A minibinder against a four helix bundle protein from Bacillaceae

The binder covered a mostly helical surface of the target, a four helix bundle protein from Bacillaceae. Nonpolar side chains lined one part of this surface, polar and charged ones another, and loops bordered it.

Target sequence: MNFTKKGDDGTMANFRNEQAYILAIEVVQDIYRIIGIVPENERSLVDQGVRAINSVILNIAEGFGQIYRGKRVNNLNDALASAMEVMAFLDILLQIGYLNQEEYRSINYKLYRISKRLRDLNNQEIERLVNGEKYTALIGKK

Starting binder, 63 residues: MLSREEVLRYLSLYSEFEKEFGKGGNVKQAAAFLSRYLTPEQVEKALDIFYPGDPELLEYKRR

A model of the two together, with the target as the first chain:
């Protein structure tokens, strides 16, 4: 499936090939590794970070399933906002000692790439809306 | 056709609607919310971005 080539409006049914999704799954793995060293009585802190990364993933998947382009843009914007929330969560983990500087930089770079990709995708979708393309390519799929 | 500024404004307003009503909001709820900030003509344009071809939107356009 030639999902990411020029002019592709995200017609792939399988969001699993989207680079932002792939990177977000890697960040899930990173966060769960860190959770293993956080005491259970500090679970509320961890729960916030888990909710944020899950929100990135779920909003990407939802956005790729949208028939209406305006709703796709909102899903991708929500994913981007959640990615910023994950970055803030990493800052907290670094400050309180659950994340060392090397791990912080590695995970934060993945989030930077996620954010850039989501921003680029959303800009493309906004331009399509400006051009009157209010339906995604999914409108004709079975 | 919509200008880029119009598209961005309508996207922003709809995002605020979703924060208040959740992602399951319908055309009537969206129209009521958008009417606080937009003229009736602008409300129709904005709804056309988020609910194109929706039967409730077609009914709303008839007023």

The binder's first helix lay against target V73, I126, L129 and V130 and reached N74. Its third helix and the following loop met target Y68, G70, K71, K134 and Y135. All structures and binding effects described here were computed, and none was measured. Each mutant was built from the best design so far and compared with it; mutated positions always belong to the binder.

The first mutant combined M to K at position 1 with Y to W at position 51. The methionine had rested on target N131 and the tyrosine on target K71. When the pair was modeled, the complex was stabilized, and both mutations were kept. K1 lay against target V130, W51 stayed on K71, and binder Y14 gained contact with target N74, although binder K23 lost its salt bridge to target D78. The larger ring may have covered the lysine's hydrocarbon stem better, but neither mutation was tested alone.

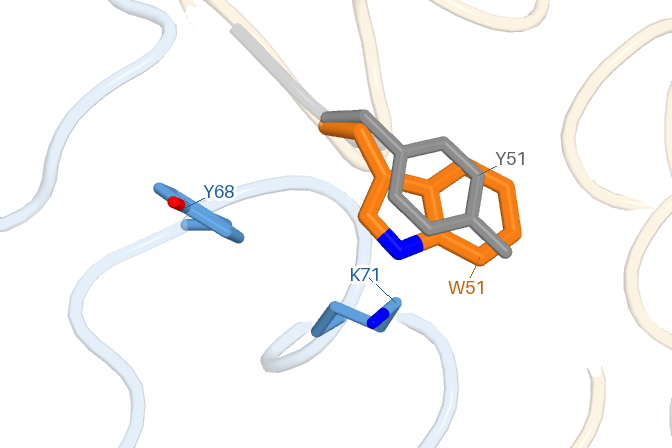
Y to W at position 51 near target Y68 and K71, with the old side chain gray, the new one orange and target residues blue. Dashes in these pictures mark polar contacts in a single prediction; the text goes by what most predictions agree on, which may be fewer bonds.

Next came L to A at position 11 and Y to Q at position 14. The leucine had packed against target V73, I126 and L129, and the tyrosine against K71 and N74. This form was predicted to grip the target less tightly and was dropped. A11 made a backbone hydrogen bond to N74 but lost the nonpolar contacts, while Q14 only grazed N74. Shrinking both side chains probably left the helix poorly seated.

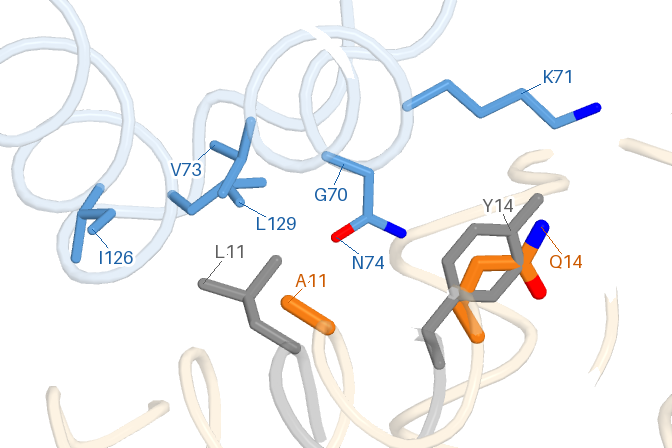
L to A at position 11 and Y to Q at position 14, near target K71, V73, N74, I126 and L129.

K to L at position 61 replaced a fourth-helix residue with no lasting target contact. With this mutation, the interaction was expected to strengthen, and it was carried forward. The leucine also stayed clear of the target, but binder D54 now packed against target Y68 and hydrogen bonded to it. The effect was presumably indirect, perhaps through a settling of the nearby loop.

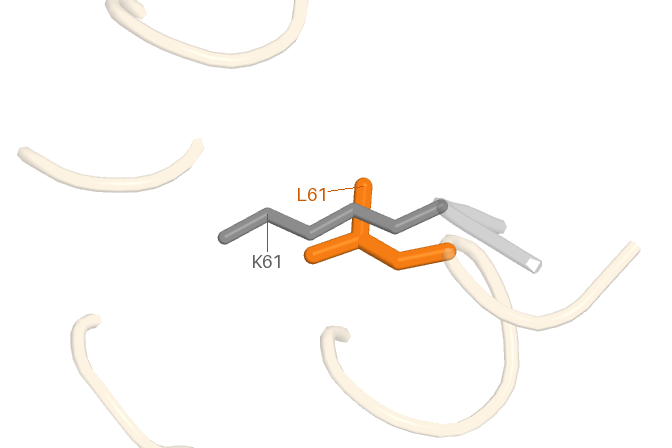
K to L at position 61, with no target residue close enough to draw.

K to Y at position 23 altered a loop residue that had a hydrogen bond to target N59 and a salt bridge to E62. One would have expected this mutant to bind more weakly, and it was set aside. Tyrosine kept the hydrogen bond but could not form the salt bridge, suggesting that this acidic patch preferred a positive charge.

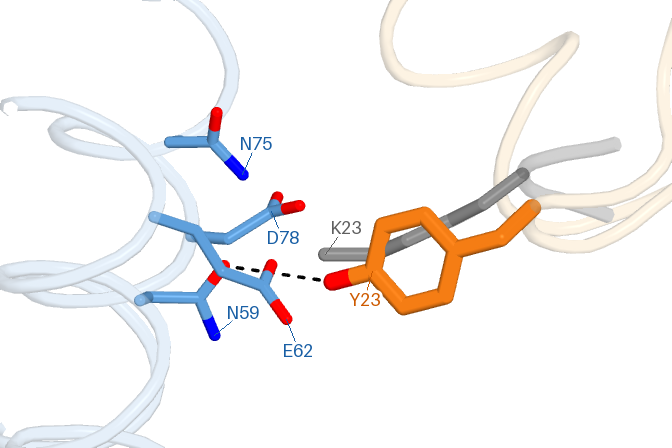
K to Y at position 23, near target N59, E62, N75 and D78.

S to N at position 15 enlarged a residue that had only brushed target N74. It seemed to diminish predicted affinity, so serine stayed. Asparagine added hydrogen bonds to target N74 and D78, so the contacts did not explain the loss. One possibility was that these bonds failed to repay the cost of stripping water from polar groups.

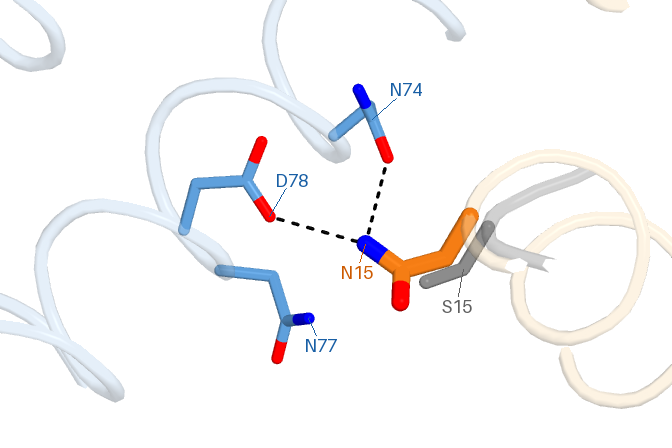
S to N at position 15, near target N74, N77 and D78.

Another mutant carried K to M at position 1, I to V at position 49 and W to Y at position 51. The old residues had, respectively, skimmed target N131, packed against L129 and lain on K71. The model left this binder far less able to bind, and it was discarded. The replacements touched the same partners, M1 more closely, so the contacts offered no clear explanation.

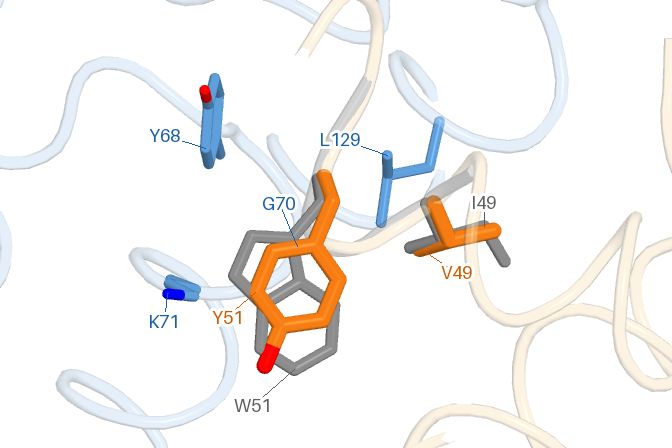
I to V at position 49 and W to Y at position 51, near target Y68, G70, K71 and L129.

K to M at position 1 and W to Y at position 51 were then joined by S to R at position 15. The lysine and serine had lightly touched target N131 and N74, and the tryptophan had covered K71. The modeled complex was greatly destabilized, and none was kept. R15 packed against target N74 and N77, but M1 only grazed V130 and Y51 only grazed K71. Binder Y14 and E18 lost hold of N74, and D54 lost its hydrogen bond to Y68. Arginine may have crowded its neighbors, though the shared reversions could also have been responsible.

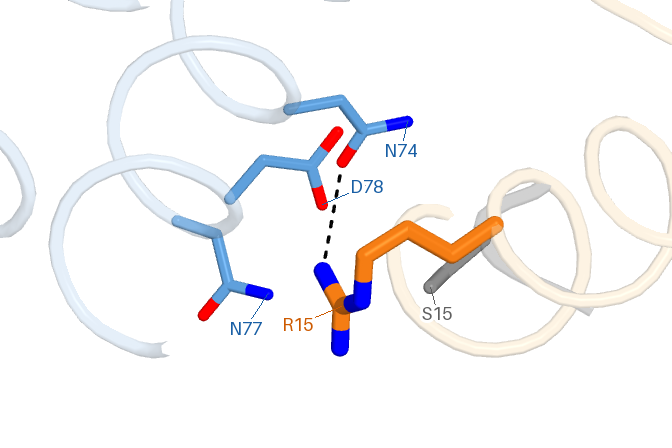
S to R at position 15, near target N74, N77 and D78.

The next mutant brought together V to I at position 7, L to M at position 34 and I to V at position 49. V7 had packed against target L129 and V130, I49 against L129, and L34 had no regular target partner. This form was predicted to grip more tightly and became the best design so far. Those contacts persisted and M34 added none, while binder L11 lost touch with L129. The hydrophobic side chains may have fitted together better, but no single mutation could be credited.

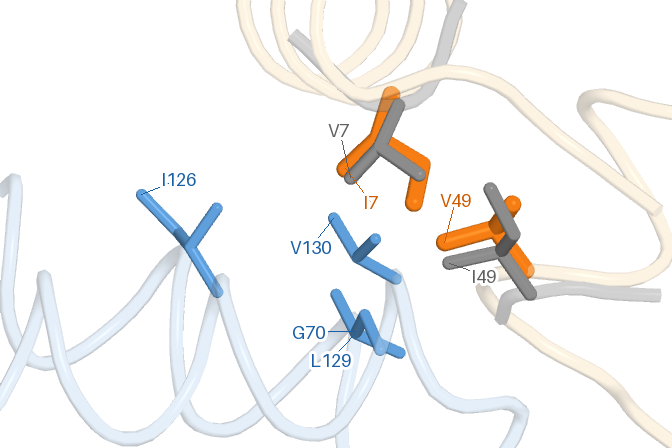
V to I at position 7 and I to V at position 49, near target G70, I126, L129 and V130.

E to Q at position 18 was tried with K to R at positions 19 and 23. E18 had hydrogen bonded to target N74 beside the like-charged D78, K19 had no steady partner, and K23 had engaged N59 and E62. Binding was expected to persist about unchanged, and the mutations were not adopted. Q18 and R23 preserved the hydrogen bonds and salt bridge, and R19 stayed off the target. Removing the apparent charge clash brought no net gain in this combination.

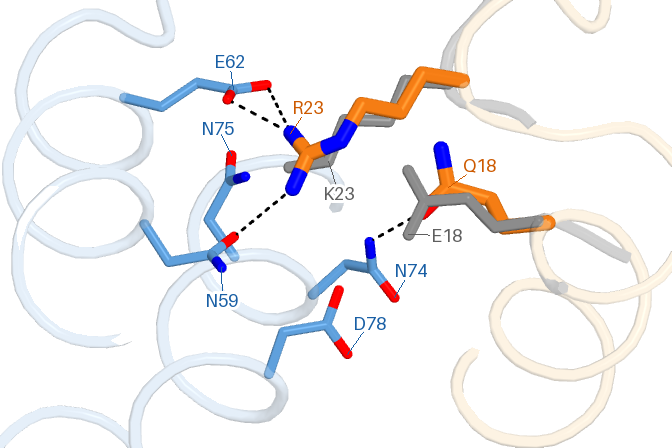
E to Q at position 18 and K to R at position 23, near target N59, E62, N74 and D78.

D to L at position 54 replaced the loop residue that packed against and hydrogen bonded to target Y68. One would have expected much weaker binding, and aspartate was retained. Leucine made no lasting target contact, probably because its side chain could not accept a hydrogen bond.

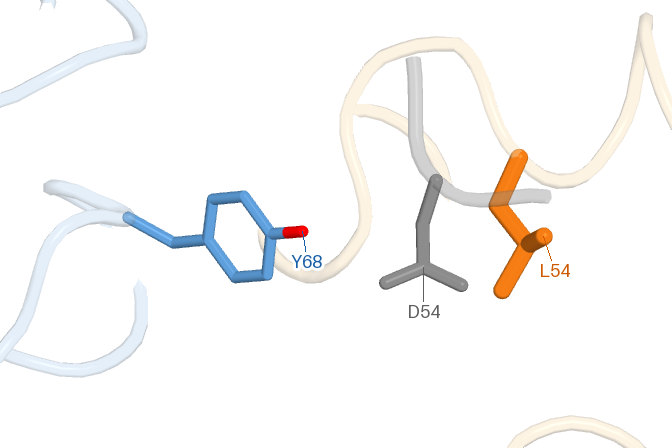
D to L at position 54, near target Y68.

I to K at position 7 changed a residue nestled against target L129 and V130. Predicted affinity fell sharply, and the mutation was dropped. The binder could no longer be placed reliably, plausibly because burying a charge against nonpolar side chains is costly.

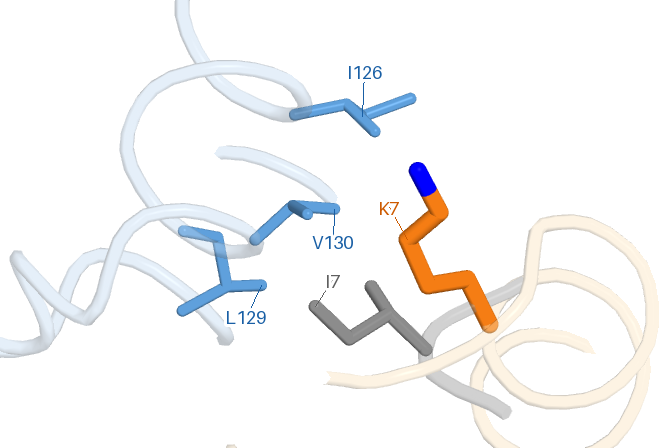
I to K at position 7, near target I126, L129 and V130.

A further mutant had R to Q at position 4, K to R at position 23 and P to E at position 52. R4 had formed a salt bridge with target E127 and touched V130, and K23 had engaged N59 and E62. P52 had packed against Y68, K134 and Y135, with a backbone hydrogen bond to Y135. The binder was computed to be far less able to bind, and was abandoned. No dependable arrangement emerged. Since R23 had been tolerated earlier, suspicion fell on positions 4 and 52.

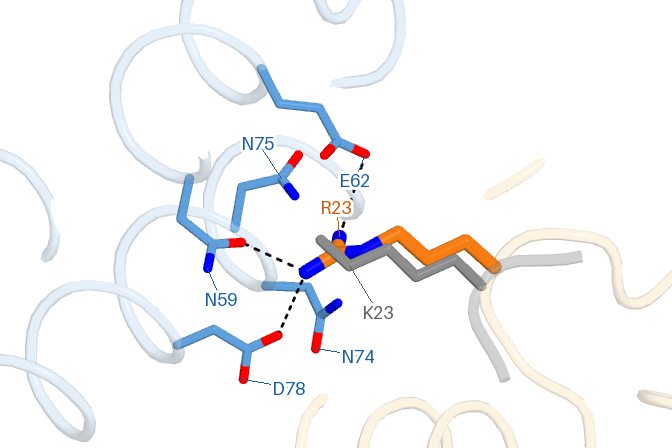
K to R at position 23, near target N59, E62, N75 and D78.

I to E at position 7, K to L at position 23 and P to M at position 52 followed. The old residues had met, in turn, target L129 and V130; N59 and E62; and Y68, K134 and Y135. When these were modeled, the complex was severely destabilized, and none was kept. The binder's position was again uncertain. A buried charge, a lost salt bridge or a looser loop could each have contributed.

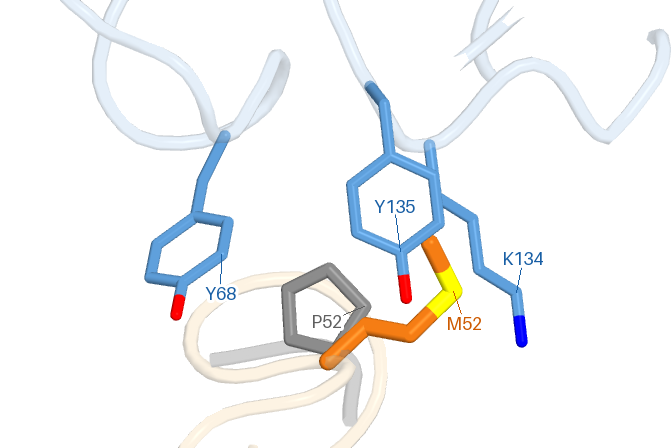
P to M at position 52, laid onto the earlier design's pose, near target Y68, K134 and Y135.

I to V at position 7, V to I at position 49 and W to Y at position 51 restored starting residues. I7 had packed against target L129 and V130, V49 against L129, and W51 against K71. This form was predicted to grip far less tightly and was discarded. Those contacts survived, but binder F50 lost K71 and D54 lost Y68. Every mutant restoring Y51 had suffered a large predicted loss, implicating that position without isolating it.

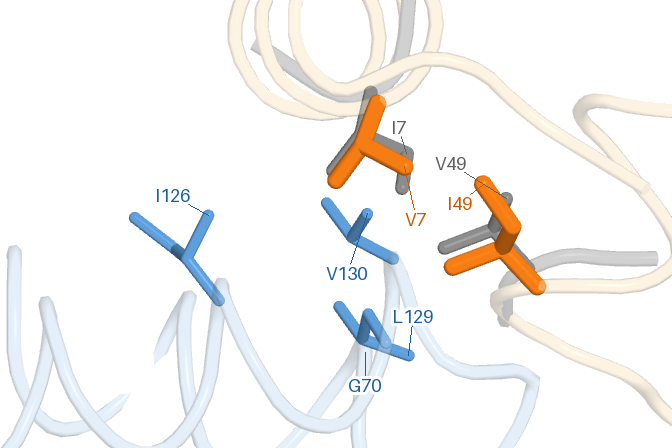
I to V at position 7 and V to I at position 49, near target G70, I126, L129 and V130.

Y to Q at position 14 was tested alone, replacing a ring that rested on target N74. Binding was expected to weaken greatly, so tyrosine stayed. Glutamine still packed against N74, but probably could not match the ring's broad, rigid surface.

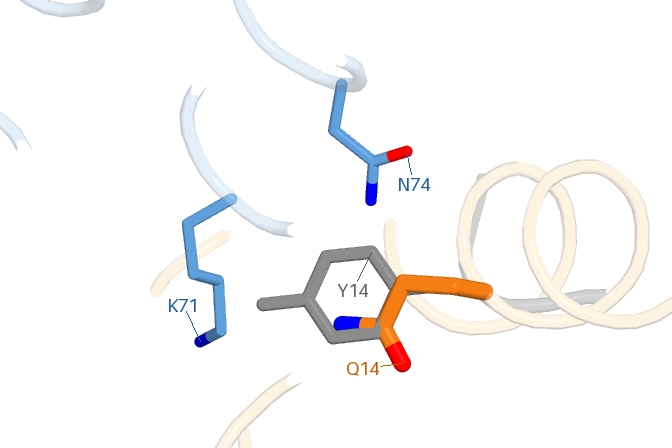
Y to Q at position 14, near target K71 and N74.

S to D at position 15 was paired with F to K at position 50. The serine had skimmed target N74 and D78, and the phenylalanine had packed against G70 and K71. Predicted affinity dropped steeply, and both were rejected. No trustworthy complex was obtained. Each new charge could have faced a like one, D15 near D78 and K50 near K71.

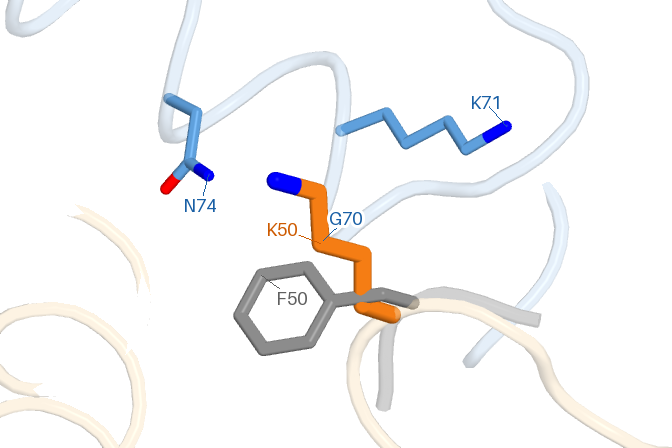
S to D at position 15 and F to K at position 50 were made together, with only the latter shown, near target G70, K71 and N74.

The best design overall was the eighth mutant, carrying K1, I7, M34, V49, W51 and L61. It was predicted to bind far better than the starting binder, with a confidently modeled interface.

Final binder: KLSREEILRYLSLYSEFEKEFGKGGNVKQAAAFMSRYLTPEQVEKALDVFWPGDPELLEYLRR

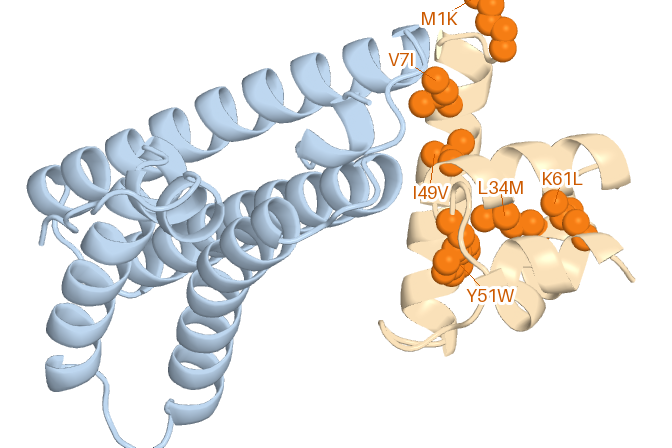
The final complex, with the target pale blue, the binder pale orange and side chains that differ from the start as orange spheres.

The predictions favored nonpolar binder residues at positions 7, 8, 11 and 49 against target V73, I126, L129 and V130, and aromatic rings at 14, 50 and 51 against N74, G70 and K71. Around these, they favored a positive charge at 23 for target E62, aspartate at 54 for Y68, a small serine at 15 and, away from the interface, leucine at 61. The best design also kept P52 against the target's loops and salt bridges from R4 to target E127 and D48 to target K134, though none was tested alone. The clearest things to avoid were a charge at 7, glutamine at 14 and leucine at 54, followed by a neutral residue at 23 or a larger one at 15. Mutants lacking F50, W51 or P52 were also disfavored, though always alongside other mutations.